# Substitutions in a minibinder against an EamA-like transporter

The target is an EamA-like transporter family protein from *Bradyrhizobium*.

Target sequence: MDVLQISIAALPFLLSLVSRSSKAIAPCLLASIFTVLLGEEPHRAVVAWCVGVLIAAVALRERLRTI

Starting binder: SEEELKKELKKTTIAGIIAIITTHLITVATIYIIHEIAEELKKEGPPEEVEEIKEILQIIAHIIGAILDITIIAKTGKKQDKIEEELKKLRQ

Folding the sequences together gives this model.
């Protein structure tokens, strides 16, 4: 199950790479790292993951809006 | 035309998002199925050997998933860059 958690935790970072926004990549990477580190505390890990997904979603929305 | 390039860039970006989400759903489903099969096999066979095989298969599934993720990001990025370059030429 720990390997599964790493795969899910990487999602915000991978989505930030699709956005091509250098401003979003670092925060999403940090959010993914914190999700892995907080894995023993599921409520905190979920919060870190959600923050990362939100940052990635904002970056993707901005990219799609500016096209 | 500029409008066609804009539409294609948007389509490419959305396709990349969907592909990444799909890859993670498939990886999660595969890992779950491997876990359920392994638990069933432990009832019939040696549990330590079944557990080792389970772990190897789950690692392989993650490696395949990571390769797919890298491929999707690389292909999506190339297409995004090409379309953006063409748009810049039209806007000069």

All structures and effects on binding described here are computed predictions, not measurements.

## Phenylalanine in place of His62

The starting binder has no reliably modelled pose, so the contacts of His62, in its second helix, are unknown. Relative to that sequence, the phenylalanine mutant probably binds far better. Phe62 rests against target Val3 and Ile6, suggesting that a nonpolar ring anchors the binder on this hydrophobic patch. The mutant becomes the parent sequence.

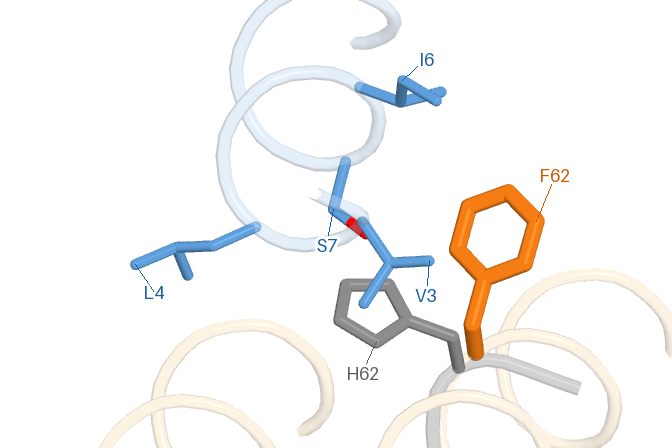
Phenylalanine (orange) in place of His62 (gray), with target Val3, Leu4, Ile6 and Ser7 (blue). Each close-up shows one of several predicted models, with close polar atoms joined by dashes; the description keeps to bonds found in a majority of the models.

## Lysine in place of Gln58

One helical turn away, binder Gln58 only grazes target Val3. At first look, lysine here seems to help predicted binding. Lys58 lies against target Val3 and forms a salt bridge with target Asp2, the likely source of the gain. Binder Ile20 and Tyr32 also pick up target Val18 and Leu4. Lys58 is carried forward.

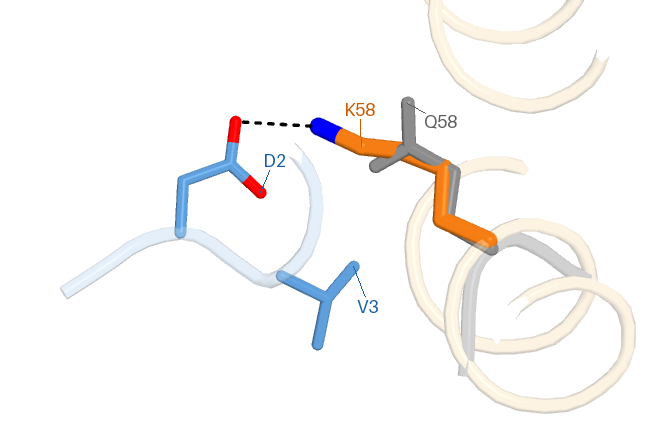
Lysine in place of Gln58, with target Asp2 and Val3.

## Isoleucine in place of Lys58, lysine in place of Arg91

Binder Lys58 touches target Asp2 and Val3, while Arg91, near the binder's end, has no steady partner. Carrying both substitutions, the binder is probably far weaker than the parent sequence. Ile58 still meets the valine but cannot pair with the aspartate, and Lys91 stays unengaged. The lost salt bridge is the likelier cause, although neither change is tested alone.

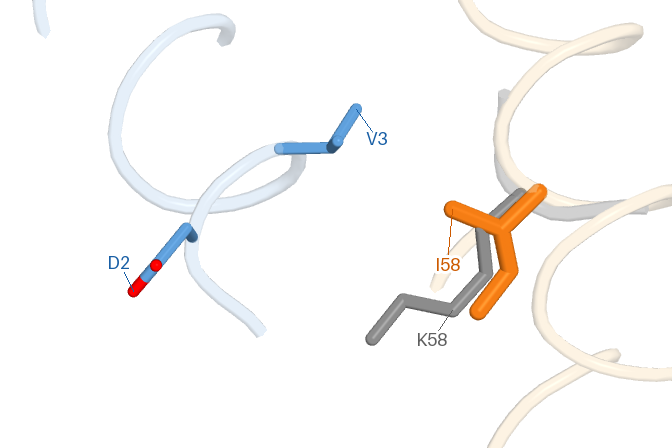
Isoleucine in place of Lys58, with target Asp2 and Val3.

## Leucine in place of Asp69

Asp69, midway along the binder's second helix, lies against target Leu14. In silico, leucine here should lower affinity. Leu69 keeps that contact, but binder His24 loses its packing against target Ser7 and Leu14. An apparently better hydrophobic match may thus unsettle its neighbors.

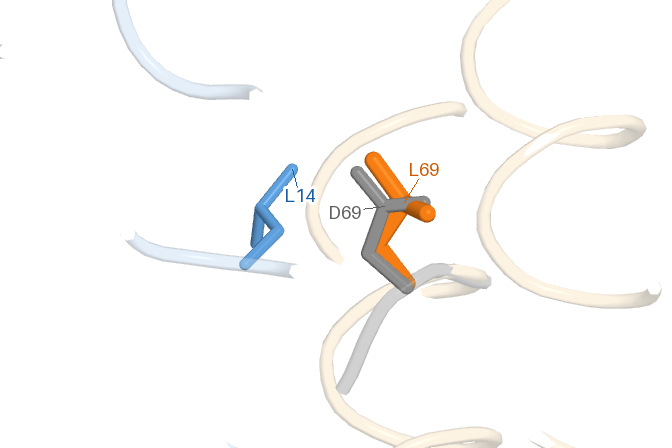
Leucine in place of Asp69, with target Leu14.

## Glutamine in place of Asp81

Binder Asp81 forms a salt bridge with target Arg20. The glutamine substitution is predicted to be roughly neutral for affinity. Gln81 hardly reaches the arginine, but binder Gln80 gains a hydrogen bond to the backbone of target Val18, which may compensate. The parent sequence keeps Asp81.

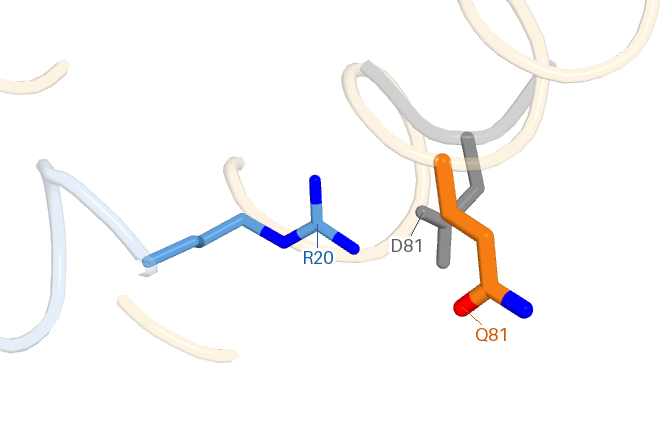
Glutamine in place of Asp81, with target Arg20.

## Isoleucine in place of Val28

Val28, in the binder's first helix, sits against target Ser7 and Ile8. Relative to the parent sequence, the isoleucine mutant probably binds about the same. It touches the same residues, so the extra carbon appears to fit without adding anything. Val28 stays.

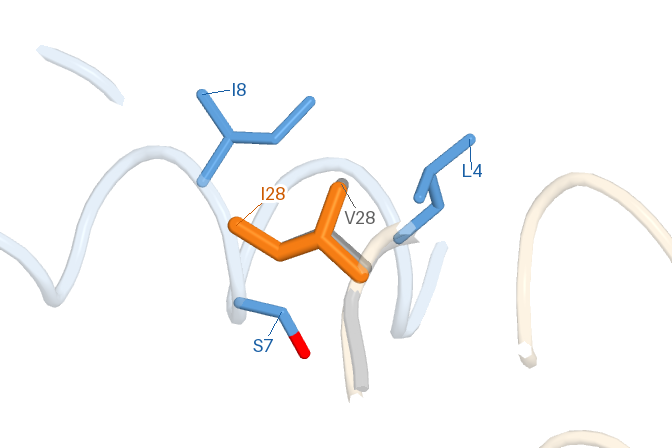
Isoleucine in place of Val28, with target Leu4, Ser7 and Ile8.

## Proline in place of Lys58, threonine in place of Glu84

Binder Lys58 and Glu84 form salt bridges with target Asp2 and Arg63, respectively. Replacing both seems to hurt modelled binding. The bridges disappear, leaving only glancing contacts with target Val3 and Arg63. Either loss could be responsible, as could proline's tendency to distort a helix.

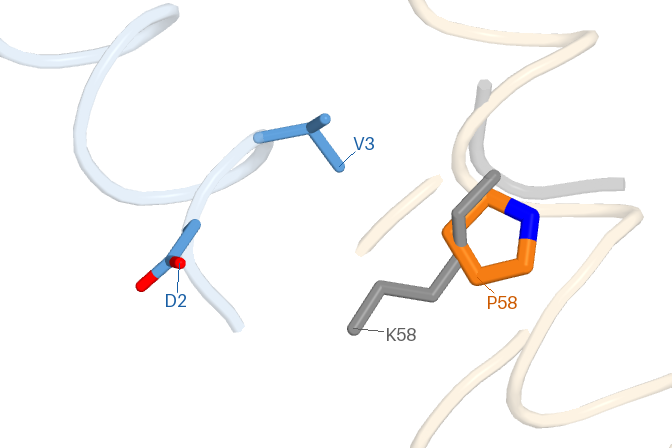
Proline in place of Lys58, with target Asp2 and Val3.

## Methionine in place of Lys6, leucine in place of Phe62

Binder Lys6 brushes target Ile67, and Phe62 covers target Val3 and Ile6. With these two substitutions, the binder is probably far weaker than the parent sequence. Met6 remains marginal, while Leu62 trades target Ile6 for Ser7. Losing the ring's broad surface is a plausible cause, but the pair cannot be separated.

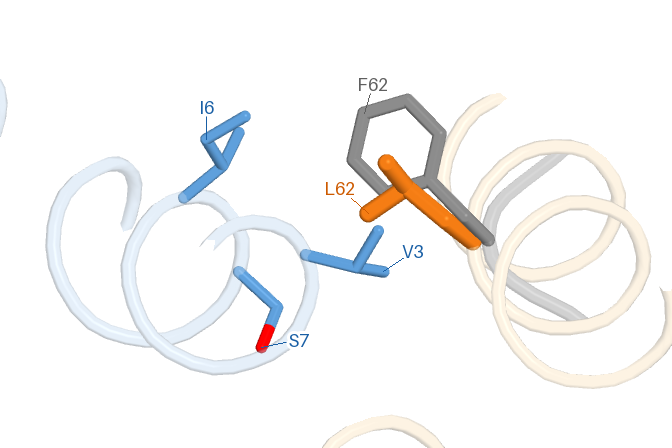
Leucine in place of Phe62, with target Val3, Ile6 and Ser7.

## Glutamate in place of Leu9, methionine in place of Val28

Binder Leu9 contacts target Ile67, and Val28 contacts target Ser7 and Ile8. In silico, this pair should leave affinity about unchanged. Those contacts persist, while Glu9 adds a salt bridge with target Arg63 and Met28 reaches target Leu4. The cost of ordering flexible side chains may offset these additions. Neither substitution is retained.

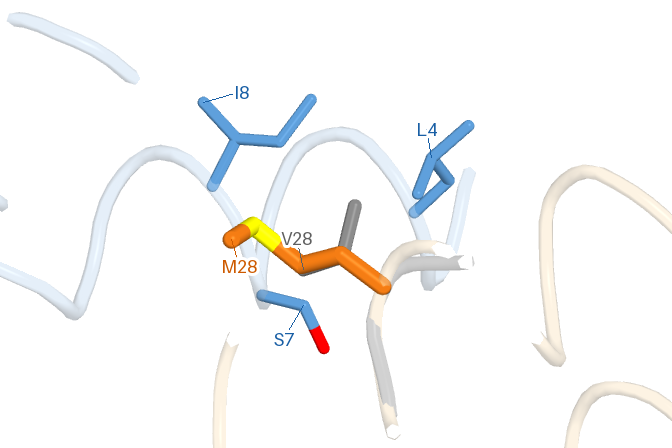
Methionine in place of Val28, with target Leu4, Ser7 and Ile8.

## Glutamine in place of Lys6

Lys6, early in the binder's first helix, only skims target Ile67. The glutamine substitution is expected to have little effect on affinity. Gln6 settles more fully against the isoleucine, and the positive charge appears dispensable. The parent sequence keeps lysine.

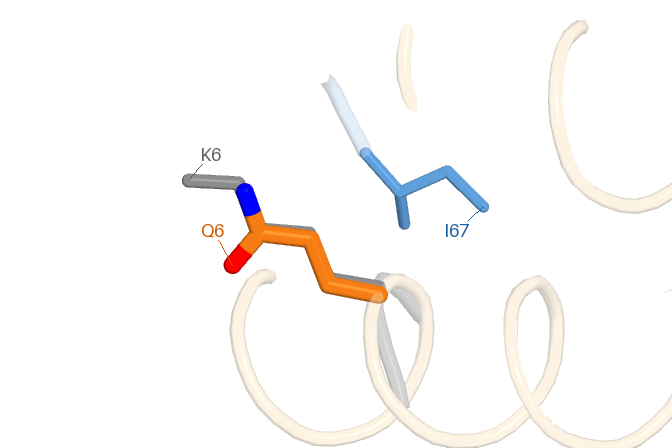
Glutamine in place of Lys6, with target Ile67.

## Alanine in place of Gly16, tyrosine in place of His24

Binder Gly16 scarcely meets target Val18. Binder His24 touches target Ser7, Leu11 and Leu14, and hydrogen-bonds to the serine's backbone. Relative to the parent sequence, the double mutant probably binds far better.

Tyr24 hydrogen-bonds to the backbone of target Ile8 and lies against target Ile8 and Leu11, while Ala16 remains peripheral. The longer aromatic side chain may fit better, and alanine may steady the first helix, but neither can be credited alone. Both enter the parent sequence.

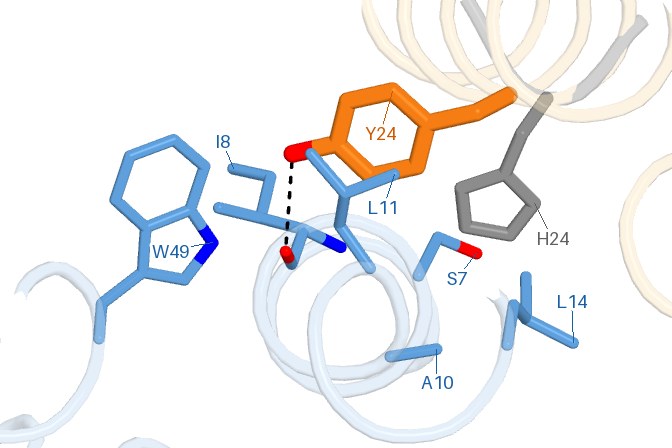
Tyrosine in place of His24, with target Ser7, Ile8, Ala10, Leu11, Leu14 and Trp49.

## Asparagine in place of Lys6

In the new parent sequence, Lys6 rests against target Ile67. Asparagine here seems to hurt predicted binding severely. Asn6 nearly loses that contact, and packing shifts along the first helix, with binder Ile14 leaving target Leu64. Since glutamine is tolerated in the earlier background, shorter reach or poorer helix formation is a likelier cause than lost charge.

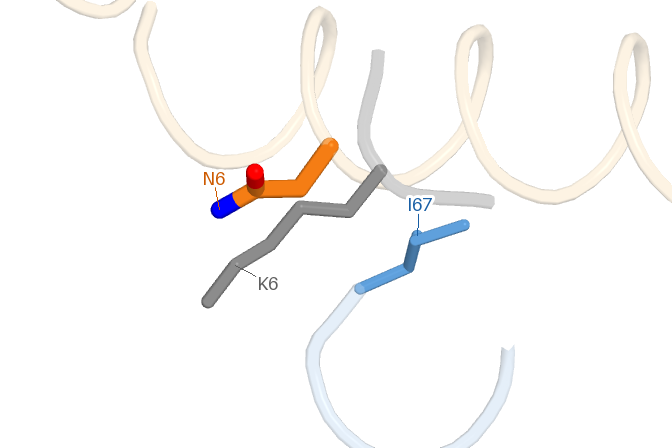
Asparagine in place of Lys6, with target Ile67.

## Lysine in place of Gln80

Binder Gln80 lightly touches target Arg20 and Arg63. Carrying lysine here, the binder is probably far weaker than the parent sequence. No dependable pose emerges, so repulsion between the new positive charge and the arginines remains an inference.

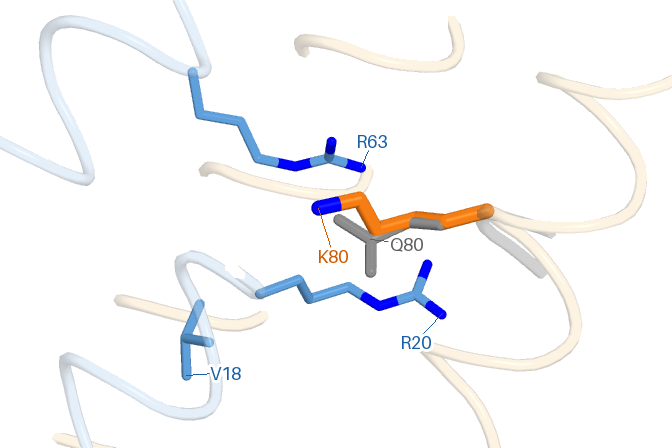
Lysine in place of Gln80, laid onto the parent's pose, with target Val18, Arg20 and Arg63.

## Leucine in place of Tyr24, methionine in place of Phe62

Binder Tyr24 engages target Ile8 and Leu11, and Phe62 engages target Val3 and Ile6. In silico, replacing both rings should lower affinity sharply. Leu24 touches target Ser7 and Leu11 but loses the backbone hydrogen bond, whereas Met62 keeps the phenylalanine's partners. The contacts point toward position 24, though both changes may contribute.

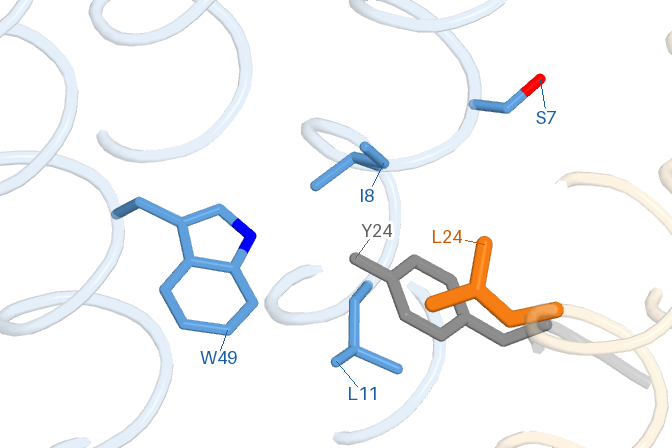
Leucine in place of Tyr24, with target Ser7, Ile8, Leu11 and Trp49.

## Tryptophan in place of Val28

Binder Val28 still adjoins target Ser7 and Ile8. The tryptophan substitution is predicted to reduce affinity greatly. Trp28 keeps target Ile8 but exchanges Ser7 for Leu4. Given the earlier tolerance of isoleucine and methionine, the rigid indole is probably too bulky.

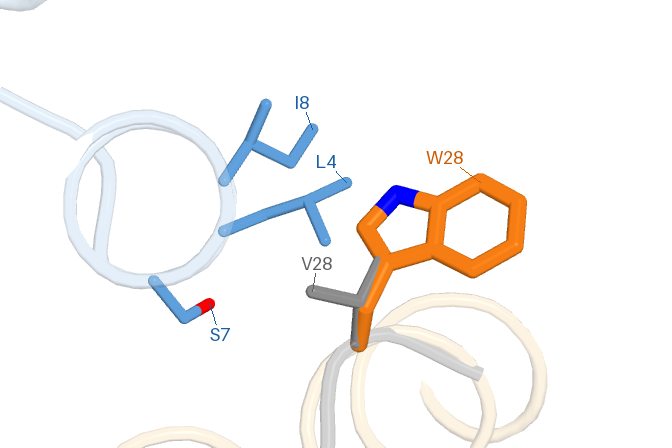
Tryptophan in place of Val28, with target Leu4, Ser7 and Ile8.

## Phenylalanine in place of Ala16

Binder Ala16 makes only faint contact with target Val18. Relative to the parent sequence, the phenylalanine mutant probably binds far worse. It cannot be placed reliably on the target, so no contacts explain the result. There may simply be no room for a ring.

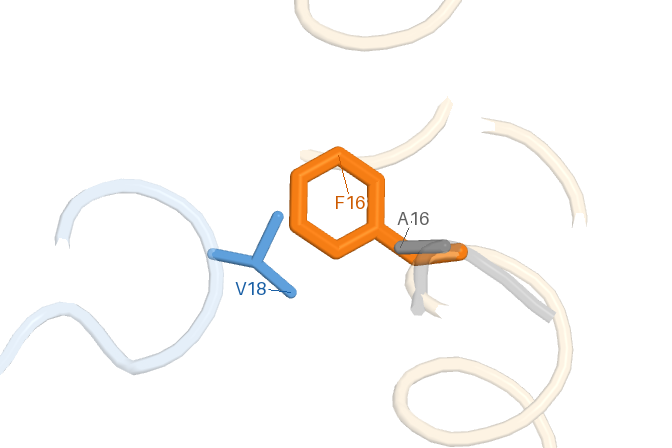
Phenylalanine in place of Ala16, laid onto the parent's pose, with target Val18.

## Glutamine in place of Val28, aspartate in place of Glu84

Binder Val28 meets target Ser7 and Ile8, while Glu84 pairs with target Arg63. Together, the substitutions seem to hurt computed binding. Asp84 preserves the salt bridge, and Gln28 lies against target Leu4 and Ile8. A polar amide may suit these nonpolar neighbors poorly, although the shorter acid could also matter.

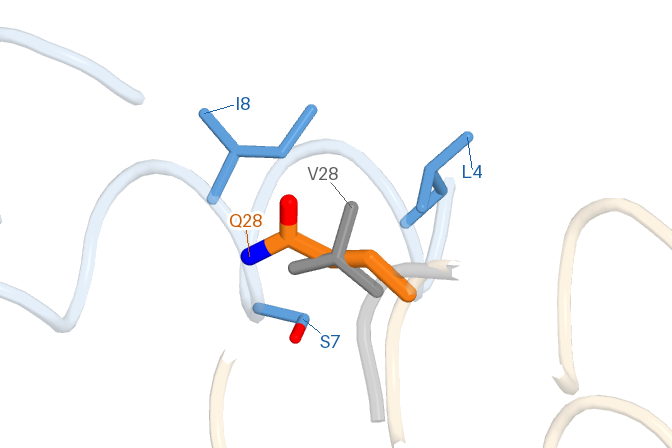
Glutamine in place of Val28, with target Leu4, Ser7 and Ile8.

## Proline in place of Glu84

Here binder Glu84, the partner of target Arg63, changes alone. Carrying proline, the binder is probably far weaker than the parent sequence, and its pose becomes uncertain. Proline removes both the charge and a backbone hydrogen-bond donor, so it may damage the helix as well as the salt bridge.

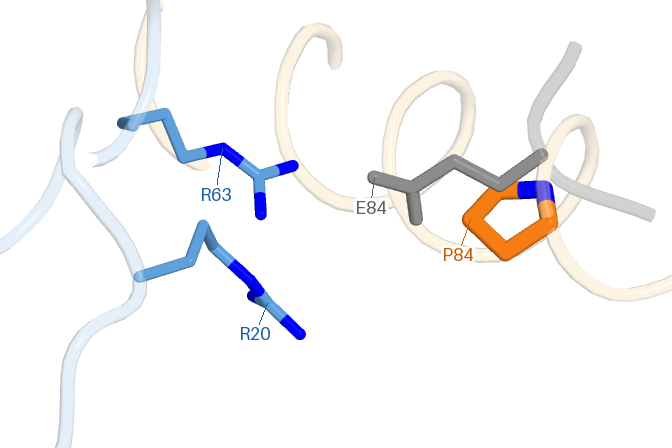
Proline in place of Glu84, with target Arg20 and Arg63.

## The resulting binder

The best design is the parent sequence carrying Ala16, Tyr24, Lys58 and Phe62. Its interface is confidently modelled, and it is predicted to bind far better than the starting binder.

Final binder: SEEELKKELKKTTIAAIIAIITTYLITVATIYIIHEIAEELKKEGPPEEVEEIKEILKIIAFIIGAILDITIIAKTGKKQDKIEEELKKLRQ

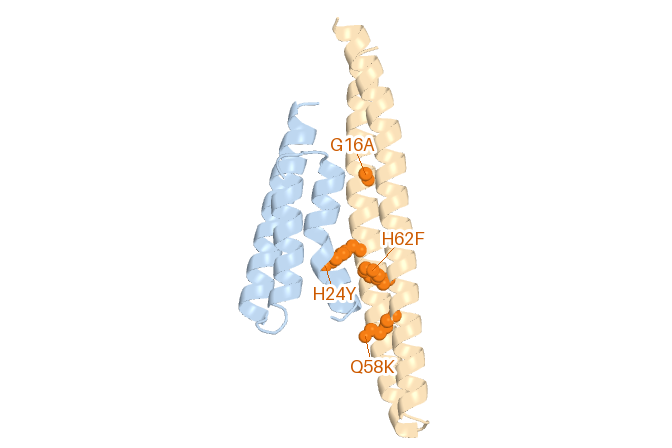
The final complex, with the target pale blue, the binder pale orange and the substituted side chains as orange spheres.

## What the predictions favor

The predictions favor a largely hydrophobic binder face with complementary charges at its ends. Aromatic residues are preferred at two positions: Phe62 against target Val3 and Ile6, and Tyr24, introduced alongside Ala16, against target Ile8 and Leu11 with a backbone hydrogen bond. Binder Ile14, Ile17, Ile20 and Ile73 extend the nonpolar surface, though none is varied.

Binder Lys58 supplies a positive charge for target Asp2, and Glu84 a negative charge for target Arg63. The salt bridge from binder Asp81 appears more dispensable. Position 28 suits a moderately sized nonpolar side chain, position 16 a small one, and position 6 a long one such as lysine or glutamine.

The predictions argue against bulky rings at 16 or 28, asparagine at 6, leucine at 69, lysine at 80 beside the target's arginines, and proline at 58 or 84 in the second helix.